A surface rich in carboxylates is hard to bind, because any charge drawn out of water needs a new partner. This site on UDP-3-O-[3-hydroxymyristoyl] glucosamine N-acyltransferase from Microbacteriaceae poses that problem, with an acidic strand and neighboring loops lying beside a small patch of valine and tyrosine side chains.

The target sequence is: MQKVYEDVESDAGEVTRYRKHGNGKGYVALKATAHATSEIVETAYVEPGAEIAAGVYIGAGSWIDRDAFVAAGAFIGSNVHIGRSASVGRSARIGSGSRIGDGVRVADGVRIPRDSVVQDDVLGEVARAA

The starting design, a helical minibinder of 75 residues, is: MRDFEELLRRLPERQRERLERIYEKARREGLSNSTVAALLREFFEEAKAEPDGEYIRRMGFAQLQIILRAALREQ

Backbone model:
């Protein structure tokens, strides 16, 4: 059991408990799941209900919102927002500064360019910058 | 401290100054966590609504609070 917790208001206003992830210095809500092999860099945050599968990288300052799913091998850049209930496919790459909208599905292997705002599902191949 | 300084560098000047004022007030007056959260919520919602709020819009409120609390502990 991690010794240090942070209890703070979530975006929804509920007091939520976060723990520091063992691989990296990022914070993961107690009610979220993050595989030990995934690196969650300092200042990145994972909200309740979210699931981070094996071998994921989450860059500094990124925000994985409630109930989001990040599949194995995905790469999340810095300062990315993965919206509520969004899913990021296996080995997908989300460029730094991007926002993935609530409920949006990014298919396996898709590459989202940096600074993108993605509000609709990206179900195939390589995504284009907005 | 590093995280707070990095956050400040990324914010537009007006947002940075407002956040610095919250930090200094909390440090100087020993404000409770709930009072700090209230001040930060007001800042957060206002900053997100501004035309130059793109950086803050990518942050979660829990993230902002934890960064500030860490900075306050390291003074």
């Amino acid at each position: 059991m991690q010794k240090v917790y942070e209890d703070v208001e979530s975006d929804a206003g509920e007091v939520t408990r976060y723990r520091k992830h063992g691989n990296g210095k990022g914070y993961v809500a107690l009610k979220a799941t993050a595989h030990a092999t995934s690196e969650i860099v300092e200042t990145a945050y994972v909200e309740p209900g979210a699931e981070i599968a094996a071998g994921v990288y989450i860059g500094a300052g990124s925000w994985i919102d409630r109930d989001a799913f990040v599949a194995a091998g995905a790469f999340i850049g810095s300062n990315v927002h993965i919206g509520r209930s969004a899913s990021v496919g296996r080995s997908a790459r989300i460029g730094s500064g991007s926002r993935i909208g609530d409920g949006v599905r990014v298919a396996d292997g898709v590459r989202i360019p940096r600074d993108s705002v993605v509000q609709d599902d990206v179900l195939g191949e390589v995504a284009r910058a907005a | 401290m590093r995280d707070f300084e990095e956050l400040l560098r990324r914010l537009p000047e007006r947002q940075r100054e407002r956040l610095e004022r919250i930090y200094e007030k909390a440090r100087r007056e020993g404000l409770s966590n709930s009072t700090v959260a209230a001040l930060l919520r007001e800042f957060f919602e206002e900053a997100k609504a501004e035309p130059d709020g793109e950086y803050i819009r990518r942050m979660g409120f829990a993230q902002l609070q934890i960064i500030l609390r860490a900075a306050l502990r390291e003074q």

Every structure here is predicted, and each effect comes from comparing computed interfaces, not from measurement. Each variant is made from the baseline, the best design so far. Changed residues always belong to the binder, and the residues they touch to the target.

## Variant 1: positions 55, 57 and 66

The first variant has glutamate in place of Tyr55, tyrosine in place of Arg57 and glutamine in place of Ile66. Tyr55 hydrogen-bonds to target Asn79, Arg57 lies near the like charge of Arg99, and Ile66, on helix 5, rests against Glu6, Val8, Tyr27 and Tyr45.

The prediction is a worse binder, with no reliable placement on the target. A polar amide may suit the valine and tyrosine patch poorly, but the three effects cannot be separated. The starting design remains the baseline.

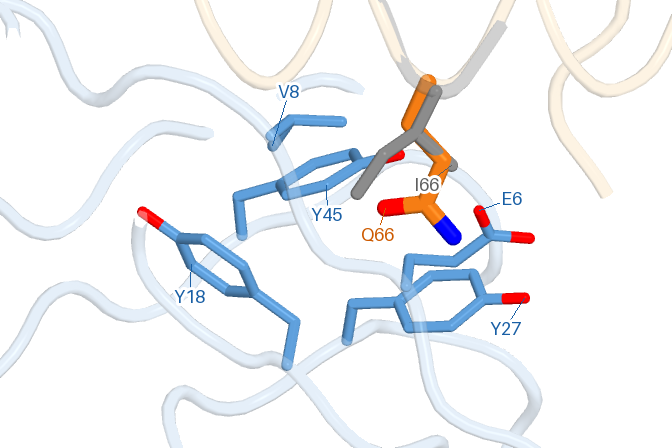
Glutamine (new, orange) in place of Ile66 (old, gray), laid onto the baseline pose, with target Glu6, Val8, Tyr27 and Tyr45 (blue). These views use one predicted model apiece and draw its polar contacts as dashes; a bond that most other predictions lack is treated as absent in the text.

## Variant 2: positions 37, 41 and 59

Glycine goes in place of both Ala37 and Arg41 on helix 3, and phenylalanine in place of Met59. Arg41 forms a salt bridge with target Glu9 and hydrogen-bonds to the backbone of Ser10 and Asp11. Ala37 only grazes Glu9, as Met59 does Trp63.

The computed verdict is a loss, and the changes are dropped. No dependable complex emerges, but Arg41 has the most interactions to lose.

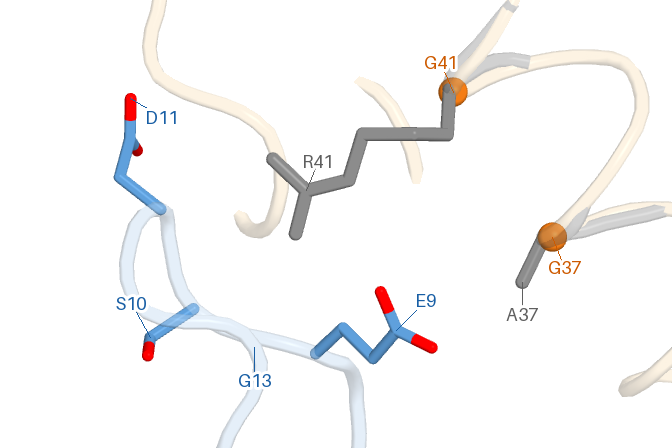
Glycine in place of Arg41 and Ala37, laid onto the baseline pose, with target Glu9, Ser10 and Asp11.

## Variant 3: position 62

Valine goes in place of Ala62, which touches target Tyr18 from helix 5.

With this change, predicted binding is enhanced. Val62 keeps Tyr18 and also reaches Val8, Ser10 and Tyr45. Its two extra carbons probably fill spare room, outweighing losses elsewhere such as the hydrogen bond from Tyr55 to target Asn79. This variant becomes the baseline.

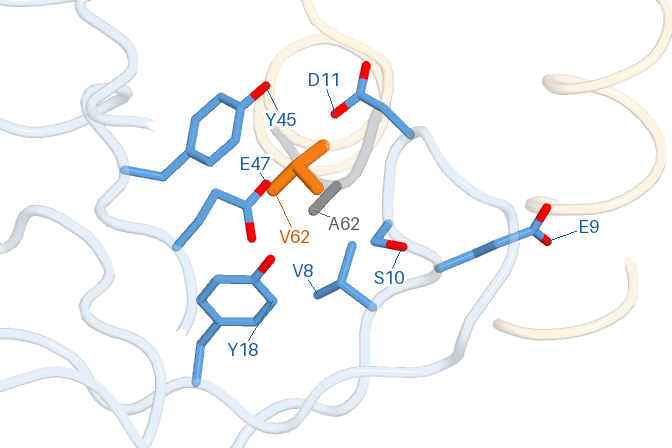
Valine in place of Ala62, with target Val8, Ser10, Tyr18 and Tyr45.

## Variant 4: positions 60, 61 and 62

Here lysine stands in place of Gly60, tryptophan in place of Phe61 and phenylalanine in place of Val62. Gly60, in a loop, skims target Asp11, Tyr45 and Trp63. Phe61 lies against Glu9 and Asp11, and Val62 makes the contacts just described.

In the model, this combination seems to hurt binding badly, and it is discarded. Its placement is uncertain, though three consecutive enlargements could well crowd the interface.

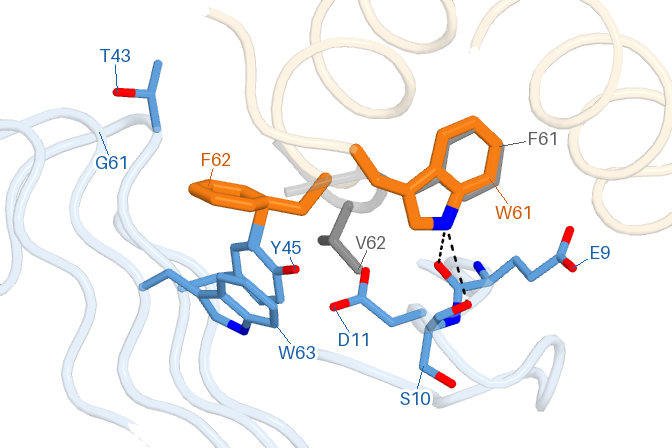
Phenylalanine in place of Val62 and tryptophan in place of Phe61, with target Glu9, Asp11 and Tyr45.

## Variant 5: positions 37 and 69

Arginine goes in place of Ala37, which brushes target Glu9, and phenylalanine in place of Arg69, which pairs with Glu6 and hydrogen-bonds to the Asp7 backbone.

The pair appears highly detrimental to predicted binding and is not kept. No convincing pose results, so the loss of Arg69's polar links is only a possible explanation.

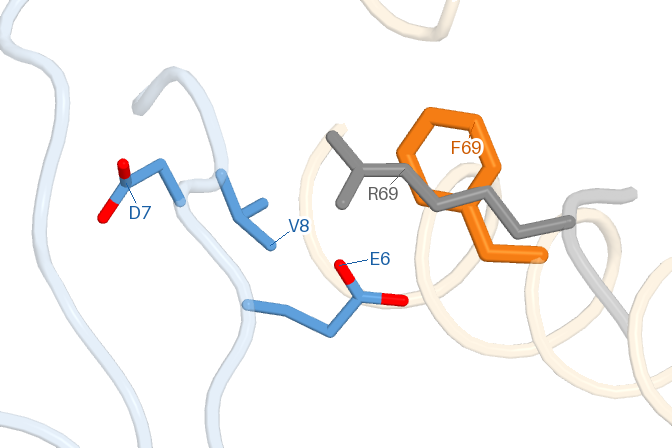
Phenylalanine in place of Arg69, with target Glu6, Asp7 and Val8.

## Variant 6: position 41

Tryptophan goes in place of Arg41, the partner of target Glu9 and of the backbone at Ser10 and Asp11.

The variant is predicted to be far looser than the baseline, with no well-defined pose, so Arg41 stays. An uncharged indole with a single hydrogen-bond donor probably cannot do the work of a guanidinium group.

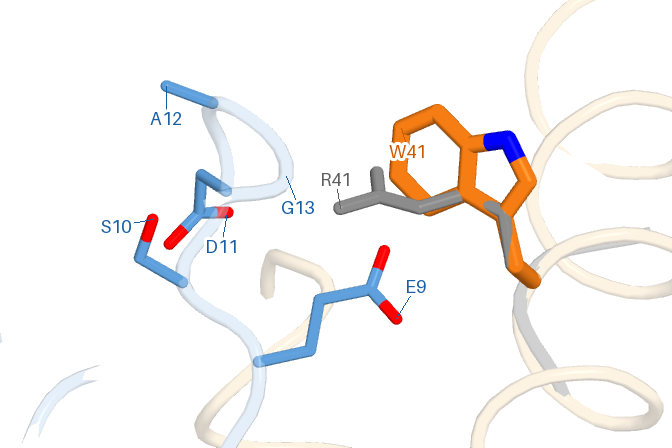
Tryptophan in place of Arg41, laid onto the baseline pose, with target Glu9, Ser10 and Asp11.

## Variant 7: position 41 again

Phenylalanine in place of Arg41 alters the same junction with target Glu9, Ser10 and Asp11.

The prediction is a much worse binder that cannot be placed reliably, and arginine is retained. Together, the two aromatic replacements suggest that bulk is no substitute here for charge and hydrogen bonding.

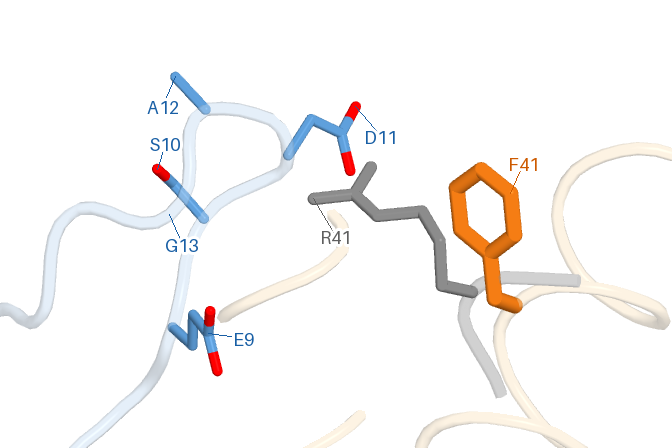
Phenylalanine in place of Arg41, with target Glu9, Ser10 and Asp11.

## Variant 8: position 37

Serine in place of Ala37 adds a hydroxyl to a side chain that scarcely reaches target Glu9.

The computed result is a large loss, and the baseline stands. There is no trustworthy pose, and alanine's faint contact does not explain so large an effect.

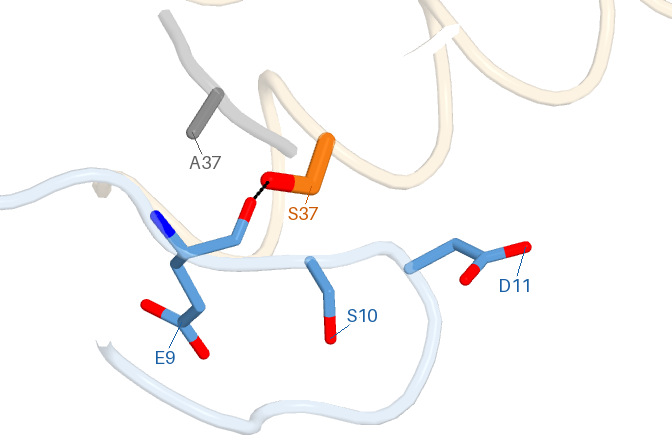
Serine in place of Ala37, with target Glu9, Ser10 and Asp11.

## Variant 9: positions 3, 61 and 65

This variant has glutamine in place of Asp3, arginine in place of Phe61 and serine in place of Gln65. Asp3 grazes target Thr43, Phe61 covers Glu9 and Asp11, and Gln65 touches Val8 while hydrogen-bonding to the Glu9 backbone.

With these changes, predicted binding is sharply reduced, and none is kept. The bound arrangement is unresolved, but serine may be too short to reach the strand, and losing the ring may add to the cost.

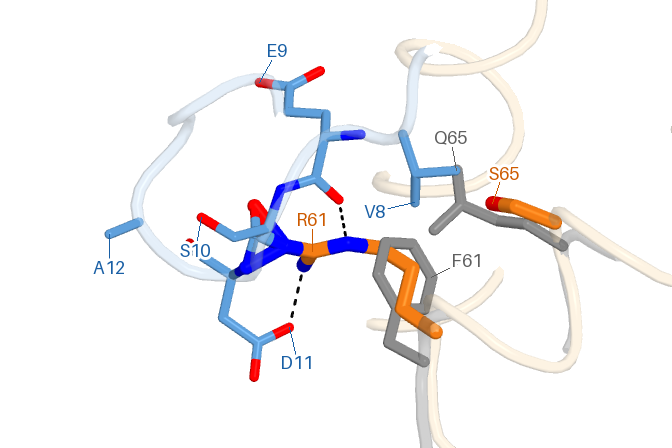
Arginine in place of Phe61 and serine in place of Gln65, with target Val8, Glu9 and Asp11.

## Variant 10: positions 61, 62 and 65

Arginine goes in place of Phe61, isoleucine in place of Val62 and leucine in place of Gln65. Between them, the old residues line the target from Val8 to Asp11.

The set seems to harm modelled binding severely, gives no clear pose and is dropped. One possible contributor is that leucine cannot make glutamine's hydrogen bond to the target backbone.

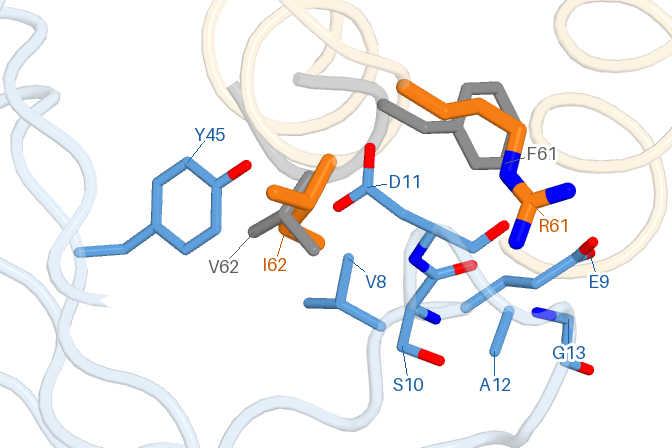
Isoleucine in place of Val62 and arginine in place of Phe61, laid onto the baseline pose, with target Val8, Glu9, Asp11 and Tyr45.

## Variant 11: positions 62 and 68

Arginine goes in place of Val62, which sits among target Val8, Ser10, Tyr18 and Tyr45, and phenylalanine in place of Leu68, which has no consistent partner.

The pair appears very damaging to predicted binding and is set aside. No reliable complex is available, though a long, charged side chain plausibly fits badly in a space that suits valine.

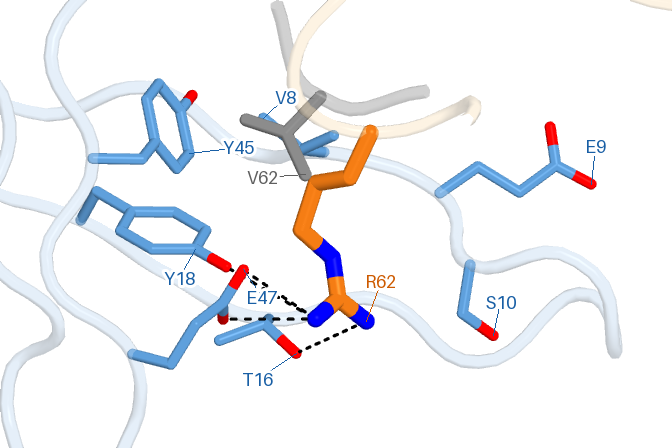
Arginine in place of Val62, with target Val8, Ser10, Tyr18 and Tyr45.

## Variant 12: positions 62 and 73

Isoleucine in place of Val62 adds one carbon beside target Val8 and Tyr45. It comes with asparagine in place of Arg73, the salt-bridge partner of target Glu6.

This variant is expected to be looser than the baseline, which stays. Without a settled pose, crowding at position 62 cannot be distinguished from an effect at position 73.

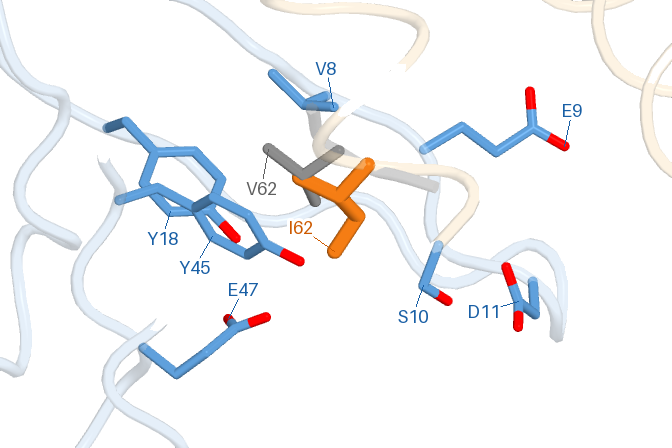
Isoleucine in place of Val62, with target Val8, Ser10, Tyr18 and Tyr45.

## Variant 13: positions 70 and 73

Late in helix 5, valine goes in place of Ala70, which has no regular contact, and glutamate in place of Arg73, reversing the charge that faces target Glu6.

The prediction is a better binder, and both changes enter the baseline. Val70 meets target Glu42 and Thr43, while binder Ile66 and Ile67 also come against Thr43. Glu73 lies near the like charge of Glu6 but forms a salt bridge with Lys20. The added packing, the new ion pair or both may be responsible.

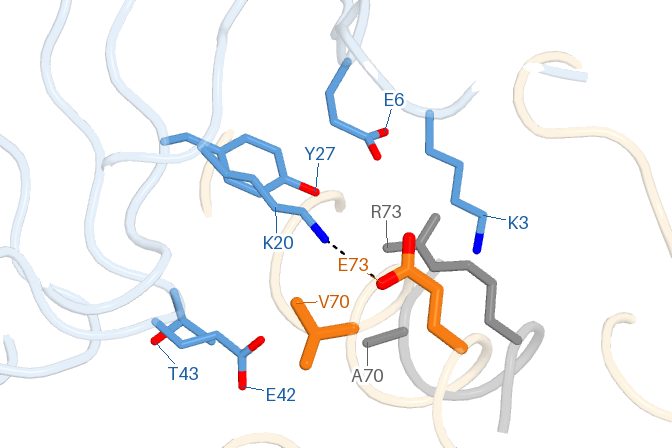
Glutamate in place of Arg73 and valine in place of Ala70, with target Glu6, Lys20, Glu42 and Thr43.

## Variant 14: positions 41 and 73

Lysine goes in place of Arg41, and serine in place of Glu73. The old residues form salt bridges with target Glu9 and Lys20, respectively.

The computed verdict is a loss, so neither change is kept. Both bridges disappear: Lys41 holds only the Asp11 backbone, and Ser73 finds no lasting partner. Positive charge alone apparently does not reproduce arginine's network, although either change could account for the outcome.

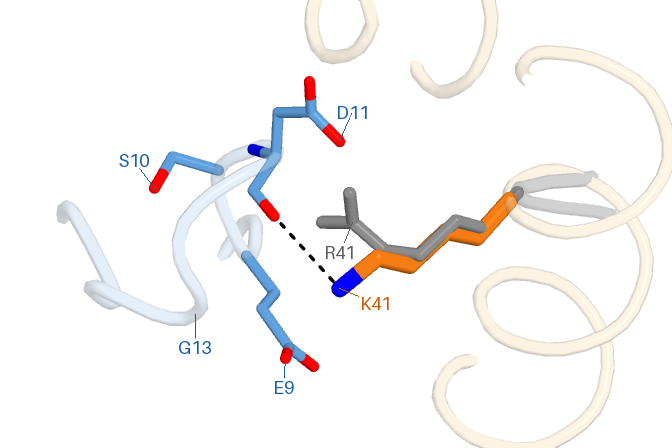
Lysine in place of Arg41, with target Glu9, Ser10 and Asp11.

## Variant 15: position 69

Phenylalanine goes in place of Arg69, this time alone. The arginine pairs with target Glu6 and hydrogen-bonds to the Asp7 backbone.

With this change, predicted binding is enhanced, and Phe69 joins the baseline. The ring lies against Glu6, which gains a hydrogen bond from binder Asn33. Gln65 adds contact with target Glu9, and Ile66 with Val8. Closer packing along the strand, with a new polar partner for the carboxylate, probably repays the lost salt bridge.

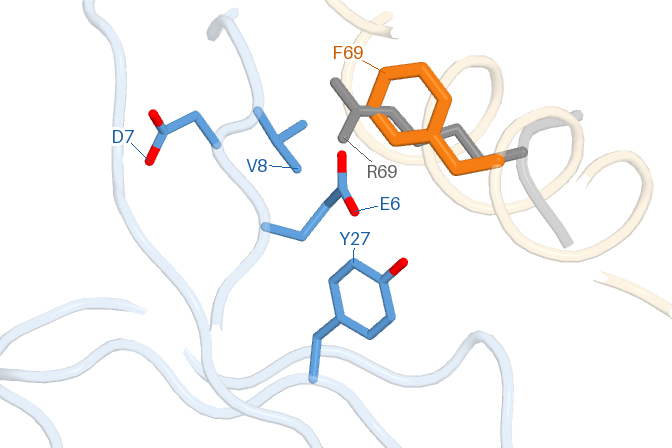
Phenylalanine in place of Arg69, with target Glu6, Asp7, Val8 and Tyr27.

## Variant 16: position 61

Valine goes in place of Phe61, which rests on target Glu9 and Asp11 and hydrogen-bonds to the latter through its own backbone.

The change seems to hurt modelled binding, and Phe61 stays. Val61 touches Ser10 and Asp11 but not Glu9, and the packing just gained by Gln65 and Ile66 is lost. Binder Arg41 and Lys48 form new salt bridges with Asp11, though Glu45 brings a like charge near it. These bridges apparently cannot make up for the ring's broader coverage.

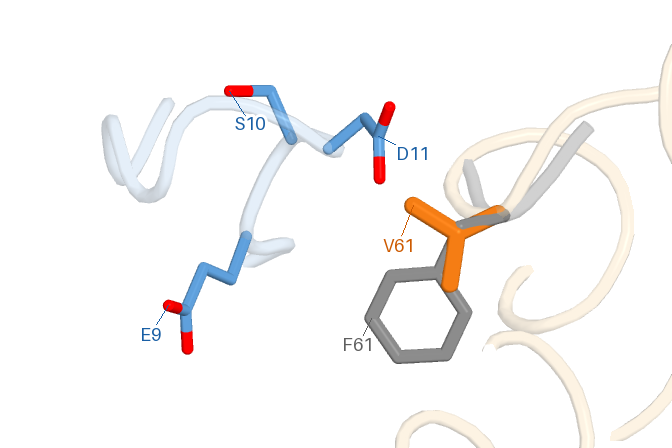
Valine in place of Phe61, with target Glu9, Ser10 and Asp11.

## Variant 17: positions 35, 37 and 68

This variant has glutamate in place of Thr35, arginine in place of Ala37 and phenylalanine in place of Leu68. None of the old residues consistently touches the target in the current baseline.

The combination appears beneficial to predicted binding, and all three changes are carried forward. Arg37 lies against target Val8 and forms a salt bridge with Glu9, while Asn33 gains a hydrogen bond to the Asp7 backbone and Val70 reaches Tyr27. Glu35 and Phe68 make no steady contacts, so Arg37 is a plausible but unproven contributor. Arg37 and Phe69 fare very poorly together in variant 5, which suggests that their value depends on the surrounding sequence.

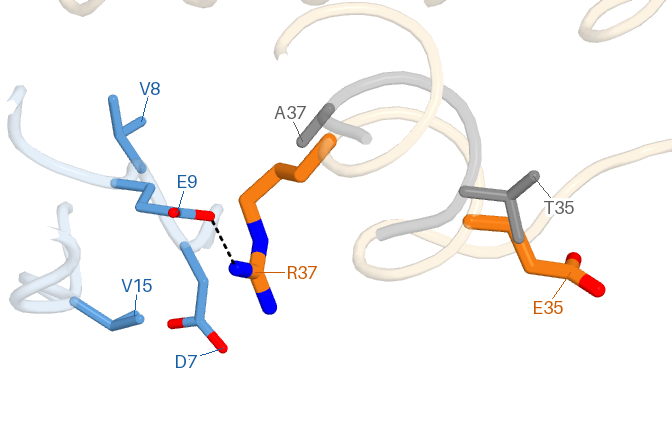
Arginine in place of Ala37 and glutamate in place of Thr35, with target Asp7, Val8, Glu9 and Val15.

## Variant 18: positions 41 and 63

Serine goes in place of Arg41, and lysine in place of Gln63. Arg41 engages target Glu9, Ser10 and Asp11, while Gln63 hydrogen-bonds to the Thr43 backbone and leans on Tyr45.

The variant is predicted to be far looser than the baseline and is discarded. It has no dependable pose, perhaps because two separate attachments to the target backbone are disturbed at once.

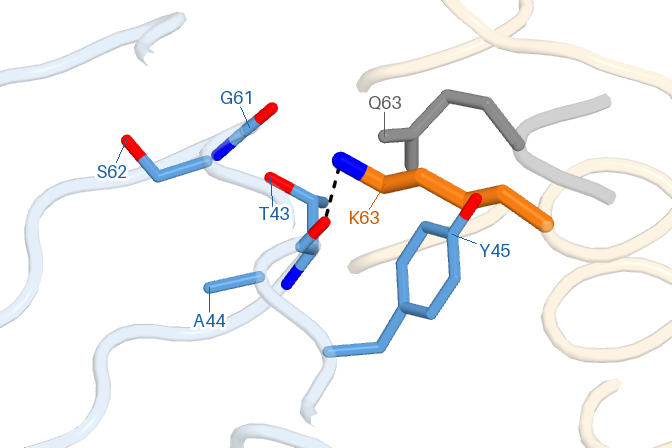
Lysine in place of Gln63, with target Thr43, Tyr45 and Gly61.

## Variant 19: positions 33 and 70

Aspartate goes in place of Asn33, which hydrogen-bonds to target Glu6 and the Asp7 backbone, and alanine in place of Val70, which touches Tyr27, Glu42 and Thr43.

The prediction is a much worse binder, and the baseline stands. Asp33 pairs with target Lys3 but puts a negative charge beside Glu6. Ala70 reaches only Glu42, and binder Arg37 loses its bridge to Glu9. Repulsion and thinner packing may both contribute.

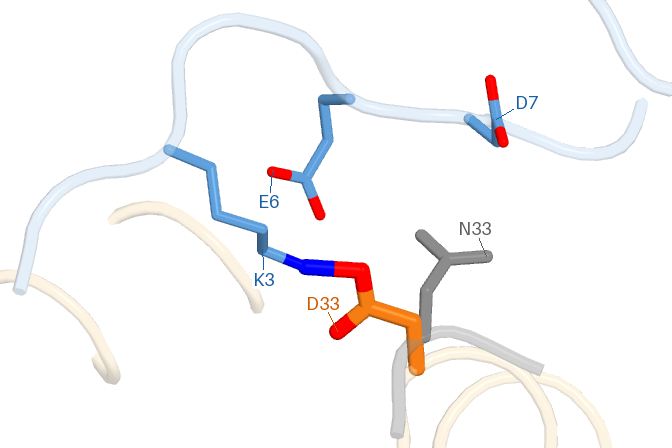
Aspartate in place of Asn33, with target Lys3, Glu6 and Asp7.

## What the target asks of a binder

The best design overall is variant 17, predicted to bind far better than the start and with a confidently modelled interface. It carries Glu35, Arg37, Val62, Phe68, Phe69, Val70 and Glu73.

Its sequence is: MRDFEELLRRLPERQRERLERIYEKARREGLSNSEVRALLREFFEEAKAEPDGEYIRRMGFVQLQIIFFVALEEQ

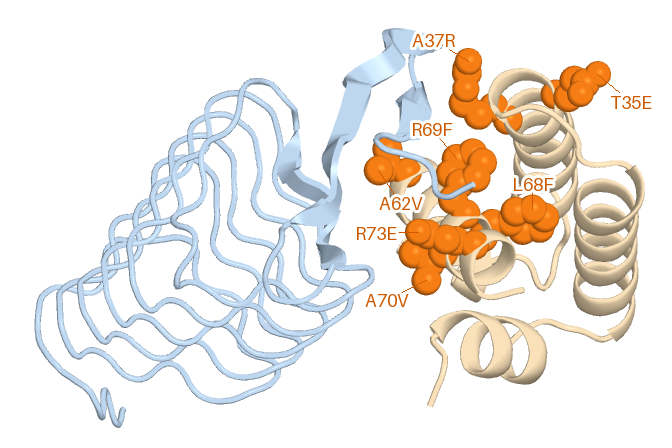
The final complex, with the target pale blue, the binder pale orange and side chains that differ from the start as orange spheres.

On binder helix 3, the predictions favor hydrogen-bond donors and positive charges facing the acidic strand: asparagine at 33, arginine at 37 and, with the strongest evidence, arginine at 41. On helix 5 they favor compact hydrophobic residues, Val62, Ile66 and Val70, over target Val8, Tyr27, Thr43 and Tyr45, with the rings of Phe61 and Phe69 along the strand. Binder Gln63 and Gln65 supply hydrogen bonds to the target backbone, and Glu73 pairs with target Lys20, although none of these three is tested alone.

The predictions disfavor aromatic residues at binder position 41, valine at 61 and serine at 37. More tentatively, because the changes come in groups, they argue against anything larger than valine at 62, a polar residue at 66, an acid at 33, and replacing either Gln63 or Gln65.